# Designing a nanobody against a Maribacter SprT-like protein

Target, a SprT-like domain-containing protein from Maribacter sp.: MKKKKIDIPIYGGDLTIYHSKTLKYVRKKHKLVSTNGFDAITFRTYAKNGYARYYLAFKKDVDAGIIAHEALHIVSFIFQDYKIKFQLKNDEPQCYLLEWIVKQVHEFIDEK

Starting nanobody: QVQLQESGGGLVQAGGSLRLSCAASGNISGIEYMGWYRQAPGKERELVAGIFSNGLTLYADSVKGRFTISRDNAKNTVYLQMNSLKPEDTAVYYCAVSKTGDPFYPGSGFYWGQGTQVTVSS

In silico complex, binder last:
Amino acid sequence: MKKKKIDIPIYGGDLTIYHSKTLKYVRKKHKLVSTNGFDAITFRTYAKNGYARYYLAFKKDVDAGIIAHEALHIVSFIFQDYKIKFQLKNDEPQCYLLEWIVKQVHEFIDEK
Amino acid sequence: QVQLQESGGGLVQAGGSLRLSCAASGNISGIEYMGWYRQAPGKERELVAGIFSNGLTLYADSVKGRFTISRDNAKNTVYLQMNSLKPEDTAVYYCAVSKTGDPFYPGSGFYWGQGTQVTVSS
Repeated sequence: MKKKKIDIPIYGGDLTIYHSKTLKYVRKKHKLVSTNGFDAITFRTYAKNGYARYYLAFKKDVDAGIIAHEALHIVSFIFQDYKIKFQLKNDEPQCYLLEWIVKQVHEFIDEK
Repeated sequence: QVQLQESGGGLVQAGGSLRLSCAASGNISGIEYMGWYRQAPGKERELVAGIFSNGLTLYADSVKGRFTISRDNAKNTVYLQMNSLKPEDTAVYYCAVSKTGDPFYPGSGFYWGQGTQVTVSS
């Protein structure tokens, strides 16, 4: 099981990325509902003071489409927490944040 | 602060269909996610299907193509249409809602129903 924690630029909070053969450790550590039937998940928790912690966990052999899917959930959580709406006329904020998350995941997978 | 009432469970033959309903009441503003979960005896409660306020859905692999989740926002009600039922679908089915939109983390703003039994006989 591999894990990396990264501070989120601009908005705040942090992102923890888990990469493992199974989601069992992540599920038990964070007291999640069973993740049976899912190869990747996202979730979030809050500290007492409202500090947000975002989580992305995925199994060894997920493809880029699954990673992008989960990364978009993280963007959505962040925008919800900071009261930012997705805008069709100006989509660059969500696009740049999504790009950043996907890059962090790929760099993490490539680490030994 | 949110009360959930499930209905529609029962006994059905393998290959049959059931439709579950769950109505939310109380402090229902800000519900972002509604979902169906199930727990068989001796097993952990697992996600079956979920639906977000924007209409996006998710399904466990074991039910894809057989189950359909839908919601009626005017009634604050979520439905699960279960077709081609199998004995392994036998479980207590729980409705849940989340104000944060998180289907896996049952923390603050996550509310459970009391459950409804679904029994699929061979």

The site centres on a target loop (L32 to F38) and strand (I41 to T45), met by the nanobody's framework, CDR2 and CDR3. Numbering is sequential along each chain, not by an antibody scheme. Mutations are always in the nanobody, and each trial is compared with the current lead, initially the starting design. All structures and outcomes here are computed predictions, not measurements.

## Trial 1

What do G101L, F104L and Y105S do to the strength of the complex?

Prediction: They weaken it greatly.

In CDR3, G101 grazes target R44 and F77, F104 packs against target T35, F38 and I41, and Y105 against target L32 and T45. The variant has no reliable pose. Losing two aromatic rings may be responsible, but no mutation is isolated.

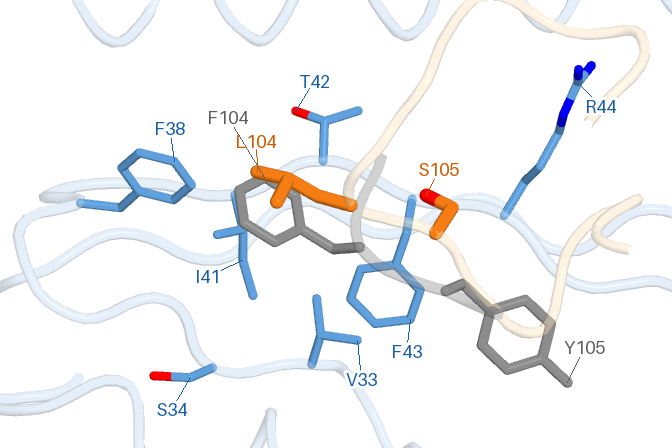
F104L and Y105S near target V33, F38, I41 and F43, with old side chains gray, new ones orange and target residues blue. Only one of the repeated predictions is pictured each time, with dashes for its possible hydrogen bonds; the text counts only contacts that most of the models share.

## Trial 2

Is the effect of S108P on affinity positive, negative, or null?

Prediction: Null.

Neither serine nor proline at this CDR3 position holds a steady contact with the target. The starting design remains the current lead.

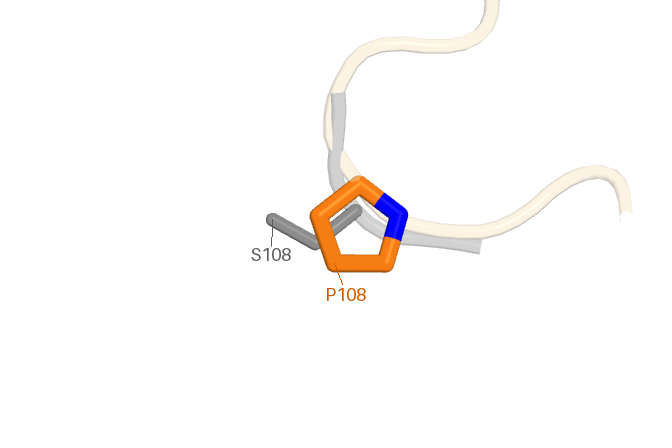
S108P, with no target residue close enough to draw.

## Trial 3

Would Y105L be worth keeping for binding purposes?

Prediction: Not especially; binding barely changes.

Leucine keeps target L32 but loses T45. Nanobody L56 gains packing against target L72 and H73, while nanobody R45 and W112 lose their contacts with the target loop. These shifts may offset each other, and tyrosine stays.

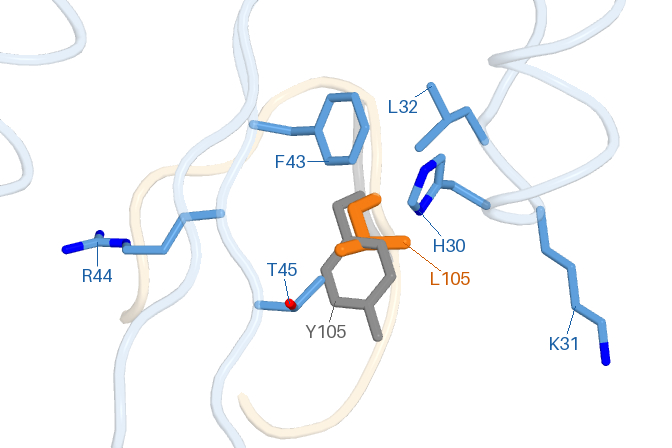
Y105L beside target L32, F43 and T45.

## Trial 4

What do I28T, E32L and D102N do to the strength of the complex?

Prediction: They strengthen it.

In CDR1, position 28 has no steady contact either way, and the new leucine brushes target R44 as well as Q80. In CDR3, N102 keeps aspartate's packing on target F43 and hydrogen bond to the R44 backbone, but loses F77. Shedding two negative charges near aromatic residues may help, though credit cannot be divided. This becomes the current lead.

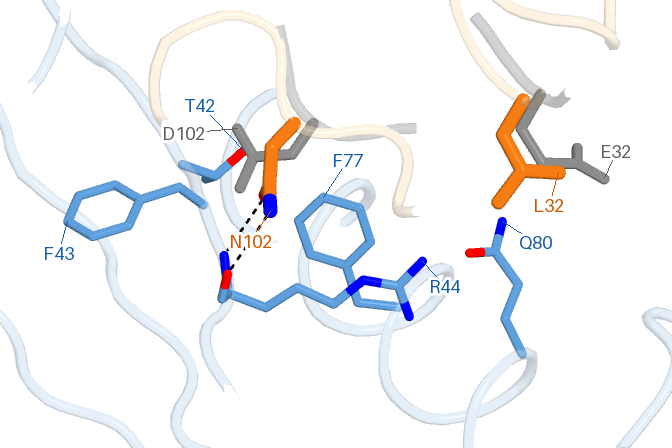
D102N and E32L near target F43, R44, F77 and Q80.

## Trial 5

Is the effect of Y105P on affinity positive, negative, or null?

Prediction: Strongly negative.

In the current lead, Y105 lies against target L32, F43 and T45. With proline, no dependable pose emerges. Its short ring probably cannot cover that patch and may distort CDR3.

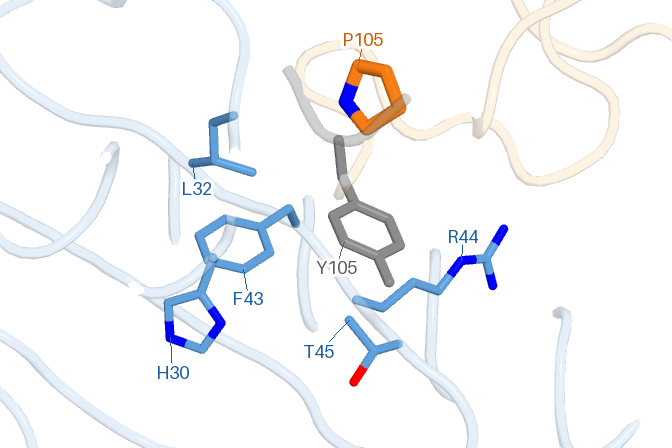
Y105P beside target L32, F43 and T45.

## Trial 6

Would L56M be worth adopting?

Prediction: Not especially; binding is about the same.

Leucine and methionine, both hydrophobic, pack against target H73 from this CDR2 position. The current lead stands.

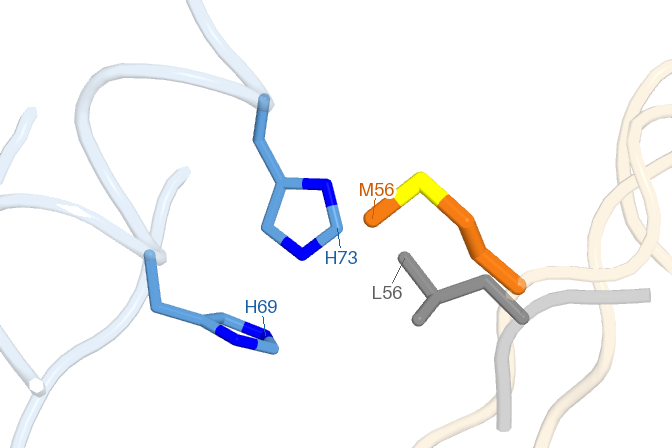
L56M near target H69 and H73.

## Trial 7

What does S108P do to the strength of the complex in the current lead?

Prediction: It strengthens it.

Neither residue touches the target steadily, so contacts do not explain the gain. Proline may stiffen CDR3 in a way that helps only alongside the trial 4 mutations, since it made no difference in trial 2. S108P joins the current lead.

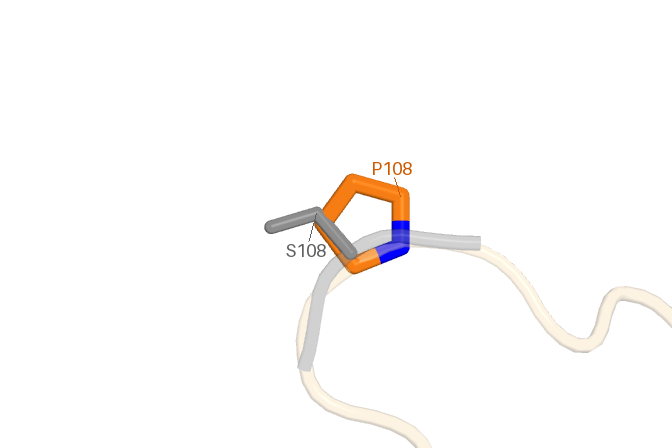
S108P, with no target residue within drawing range.

## Trial 8

Is the effect of Y105R on affinity positive, negative, or null?

Prediction: Negative.

Arginine still packs against target L32 and T45 and adds a hydrogen bond to the H30 backbone, but loses F43. A charged side chain seems to suit this largely nonpolar patch less well than tyrosine or leucine. Y105 stays.

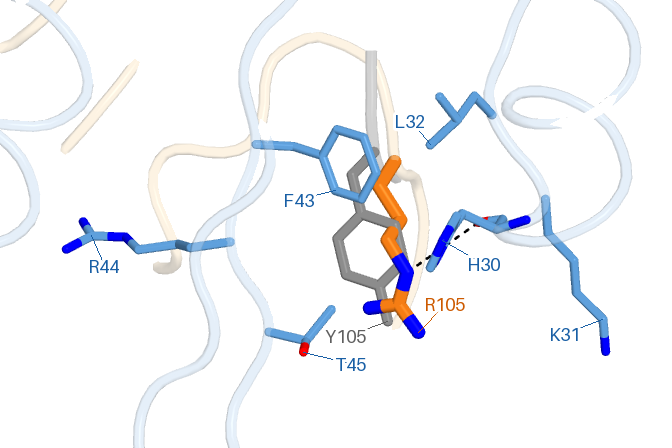
Y105R beside target H30, L32, F43 and T45.

## Trial 9

Would N102W, F104L and Y105W be worth keeping?

Prediction: No, binding declines sharply.

All three replace CDR3 contact residues: N102 bonds to the target R44 backbone, F104 sits among target L32, T35, F38 and I41, and Y105 covers the neighbouring patch. The variant cannot be placed with confidence. Crowding by tryptophan or loss of the phenylalanine ring could each contribute.

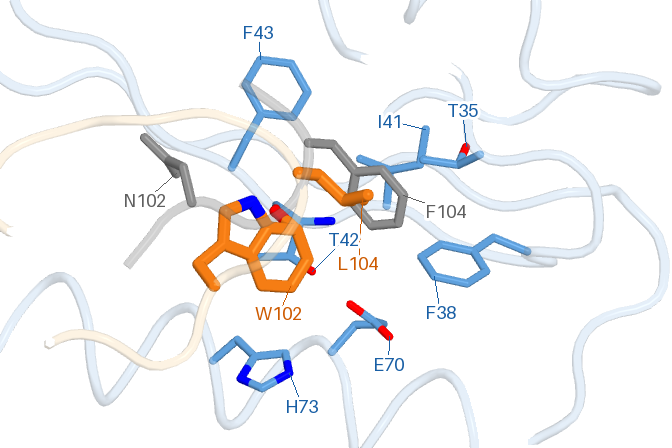
F104L and N102W near target T35, F38, I41 and F43.

## Trial 10

What does G101S do to the strength of the complex?

Prediction: It weakens it.

Glycine only skims target R44 and F77. Serine packs against F77, and nanobody T100 gains target Y46, so the added contacts do not account for the decline. CDR3 may need glycine's backbone freedom here, and G101 is retained.

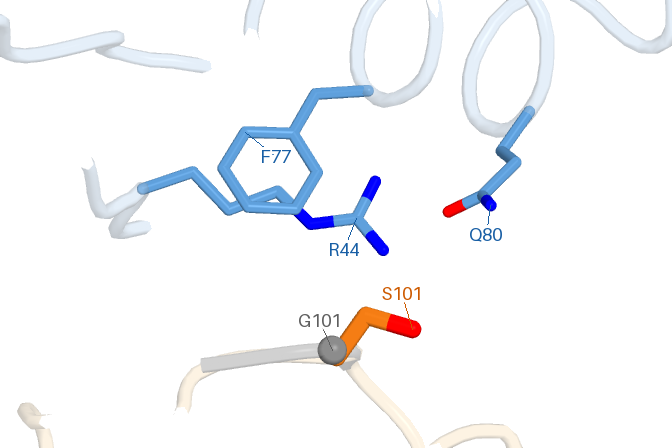
G101S near target R44, F77 and Q80.

## Trial 11

Is the effect of L32N, N102D and P103S on affinity positive, negative, or null?

Prediction: Strongly negative.

Nanobody L32 lightly touches target R44 and Q80, N102 lies against target F43, and P103 grazes target T42. The more polar variant yields no trustworthy pose. Aspartate 102 was compatible with a pose in the starting design, so it may not be the sole cause.

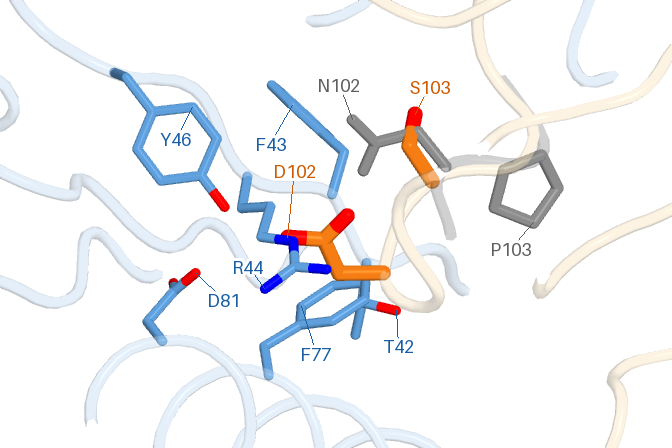
N102D and P103S, laid onto the earlier design's pose, near target T42, F43, R44 and F77.

## Trial 12

Would Y59M, T100Q and G101W be worth adopting?

Prediction: No, binding falls steeply.

Y59 in CDR2 brushes target F38, T100 makes a backbone hydrogen bond with target R44, and G101 lies close by. No convincing pose remains. Tryptophan is a plausible culprit, given that even serine is unfavourable at 101, but it is not tested alone.

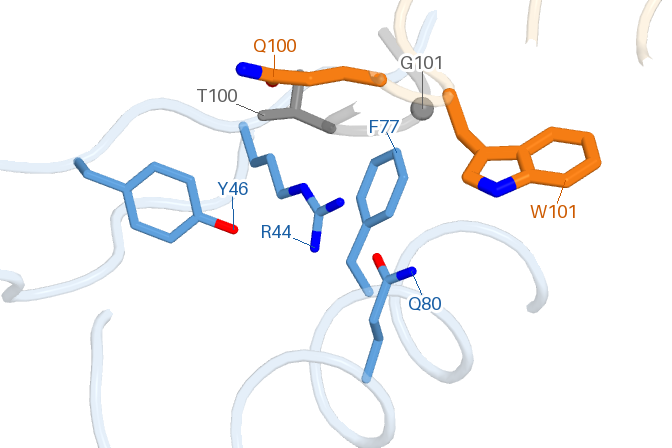
G101W and T100Q near target R44, Y46, F77 and Q80.

## Trial 13

What does F104V do to the strength of the complex?

Prediction: It weakens it greatly.

F104 packs against target L32, T35, F38 and I41 while its backbone pairs with target V33. Valine alone is enough to leave the pose unresolved. Although hydrophobic, it is probably too short to span these residues.

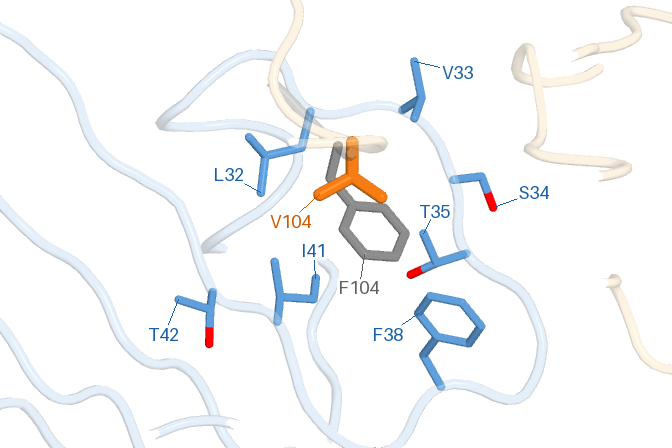
F104V among target L32, V33, T35, F38 and I41.

## Trial 14

Is the effect of L56N, G101M and Y105S on affinity positive, negative, or null?

Prediction: Strongly negative.

Here L56 only grazes target H73, G101 skims target R44 and F77, and Y105 packs against target L32, F43 and T45. The variant has no credible pose. Adding bulk at 101 and removing it at 105 may both hurt.

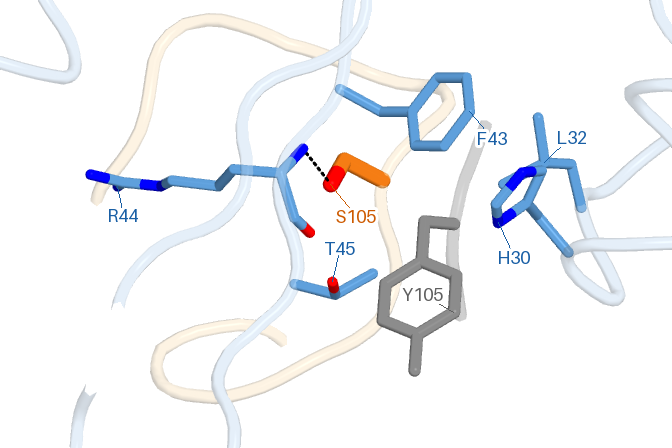
Y105S beside target L32, F43 and T45.

## Trial 15

Would P103A be worth keeping for binding purposes?

Prediction: Yes, binding improves with it.

Proline lightly touches target T42, and alanine lightly touches V33 instead. Nanobody T100 gains target Y46, while nanobody F52 loses target H73. The Y46 contact also appears with the unfavourable G101S, so the benefit may lie in a CDR3 backbone that settles more easily. P103A joins the current lead.

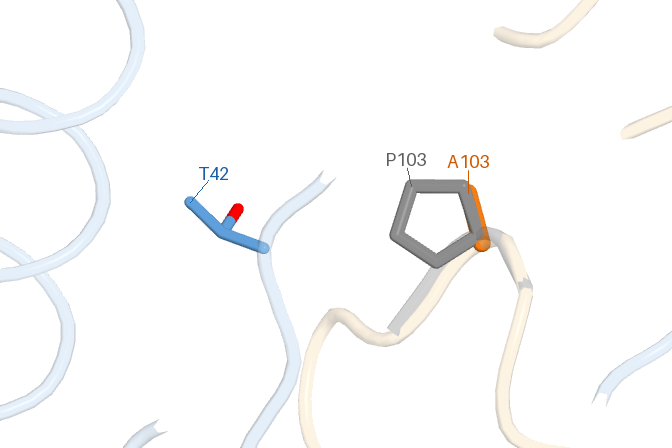
P103A near target T42.

## Trial 16

What does L56M do to the strength of the complex in this background?

Prediction: Nothing notable.

L56 now has no steady contact. Methionine reaches target H69, L72 and H73, and nanobody F52 regains H73. This extra packing appears to add little, so leucine stays.

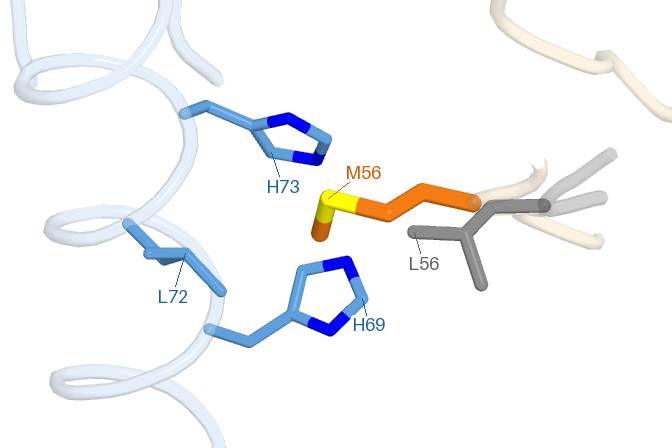
L56M near target H69, L72 and H73.

## Trial 17

Is the effect of N54D on affinity positive, negative, or null?

Prediction: Null.

Neither residue at this CDR2 position contacts the target consistently, so the new charge presumably finds no partner. N54 stays.

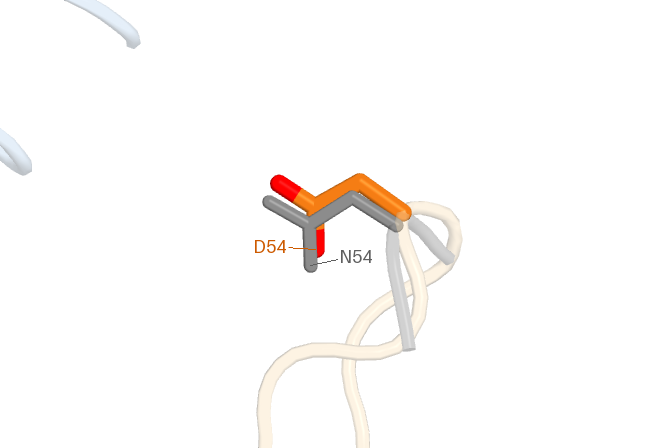
N54D, with no target residue near enough to show.

## The best design

The best design carries I28T, E32L, D102N, P103A and S108P. It has a confidently modelled interface and is predicted to bind far better than the start.

Final sequence: QVQLQESGGGLVQAGGSLRLSCAASGNTSGILYMGWYRQAPGKERELVAGIFSNGLTLYADSVKGRFTISRDNAKNTVYLQMNSLKPEDTAVYYCAVSKTGNAFYPGPGFYWGQGTQVTVSS

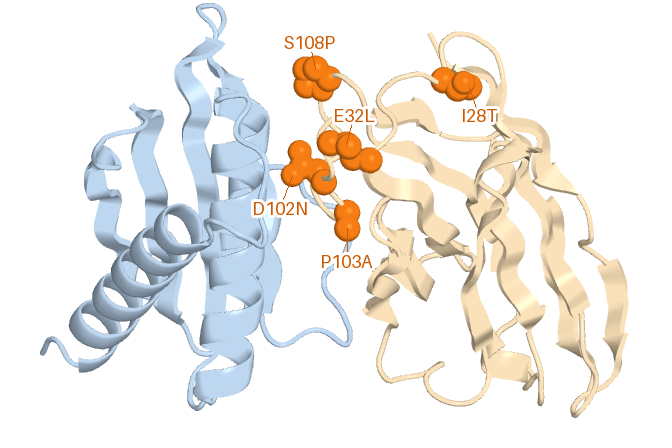
The final complex, with the target pale blue, the nanobody pale orange and side chains that differ from the start as orange spheres.

## What does this target want from a binder?

The predictions favor a CDR3 with a large hydrophobic side chain at 104, where phenylalanine meets target V33, T35, F38 and I41. At 105 they favor tyrosine against target L32, F43 and T45, with leucine tolerated in the starting design. T100 and N102 hydrogen-bond to target R44, supported by a loop with G101, A103 and P108.

The remaining contacts persist from the start, though none is tested by mutation. Nanobody Y37 and W112 pack against target V33, and L47, L58 and A60 against target F38. Nanobody E44 forms a salt bridge with target R27, while R45 and E46 hydrogen-bond to target S34 and N36.

The predictions argue against shrinking 104 to valine, placing proline or arginine at 105, or adding a side chain at 101. Extra packing near target H73 brings no clear predicted gain.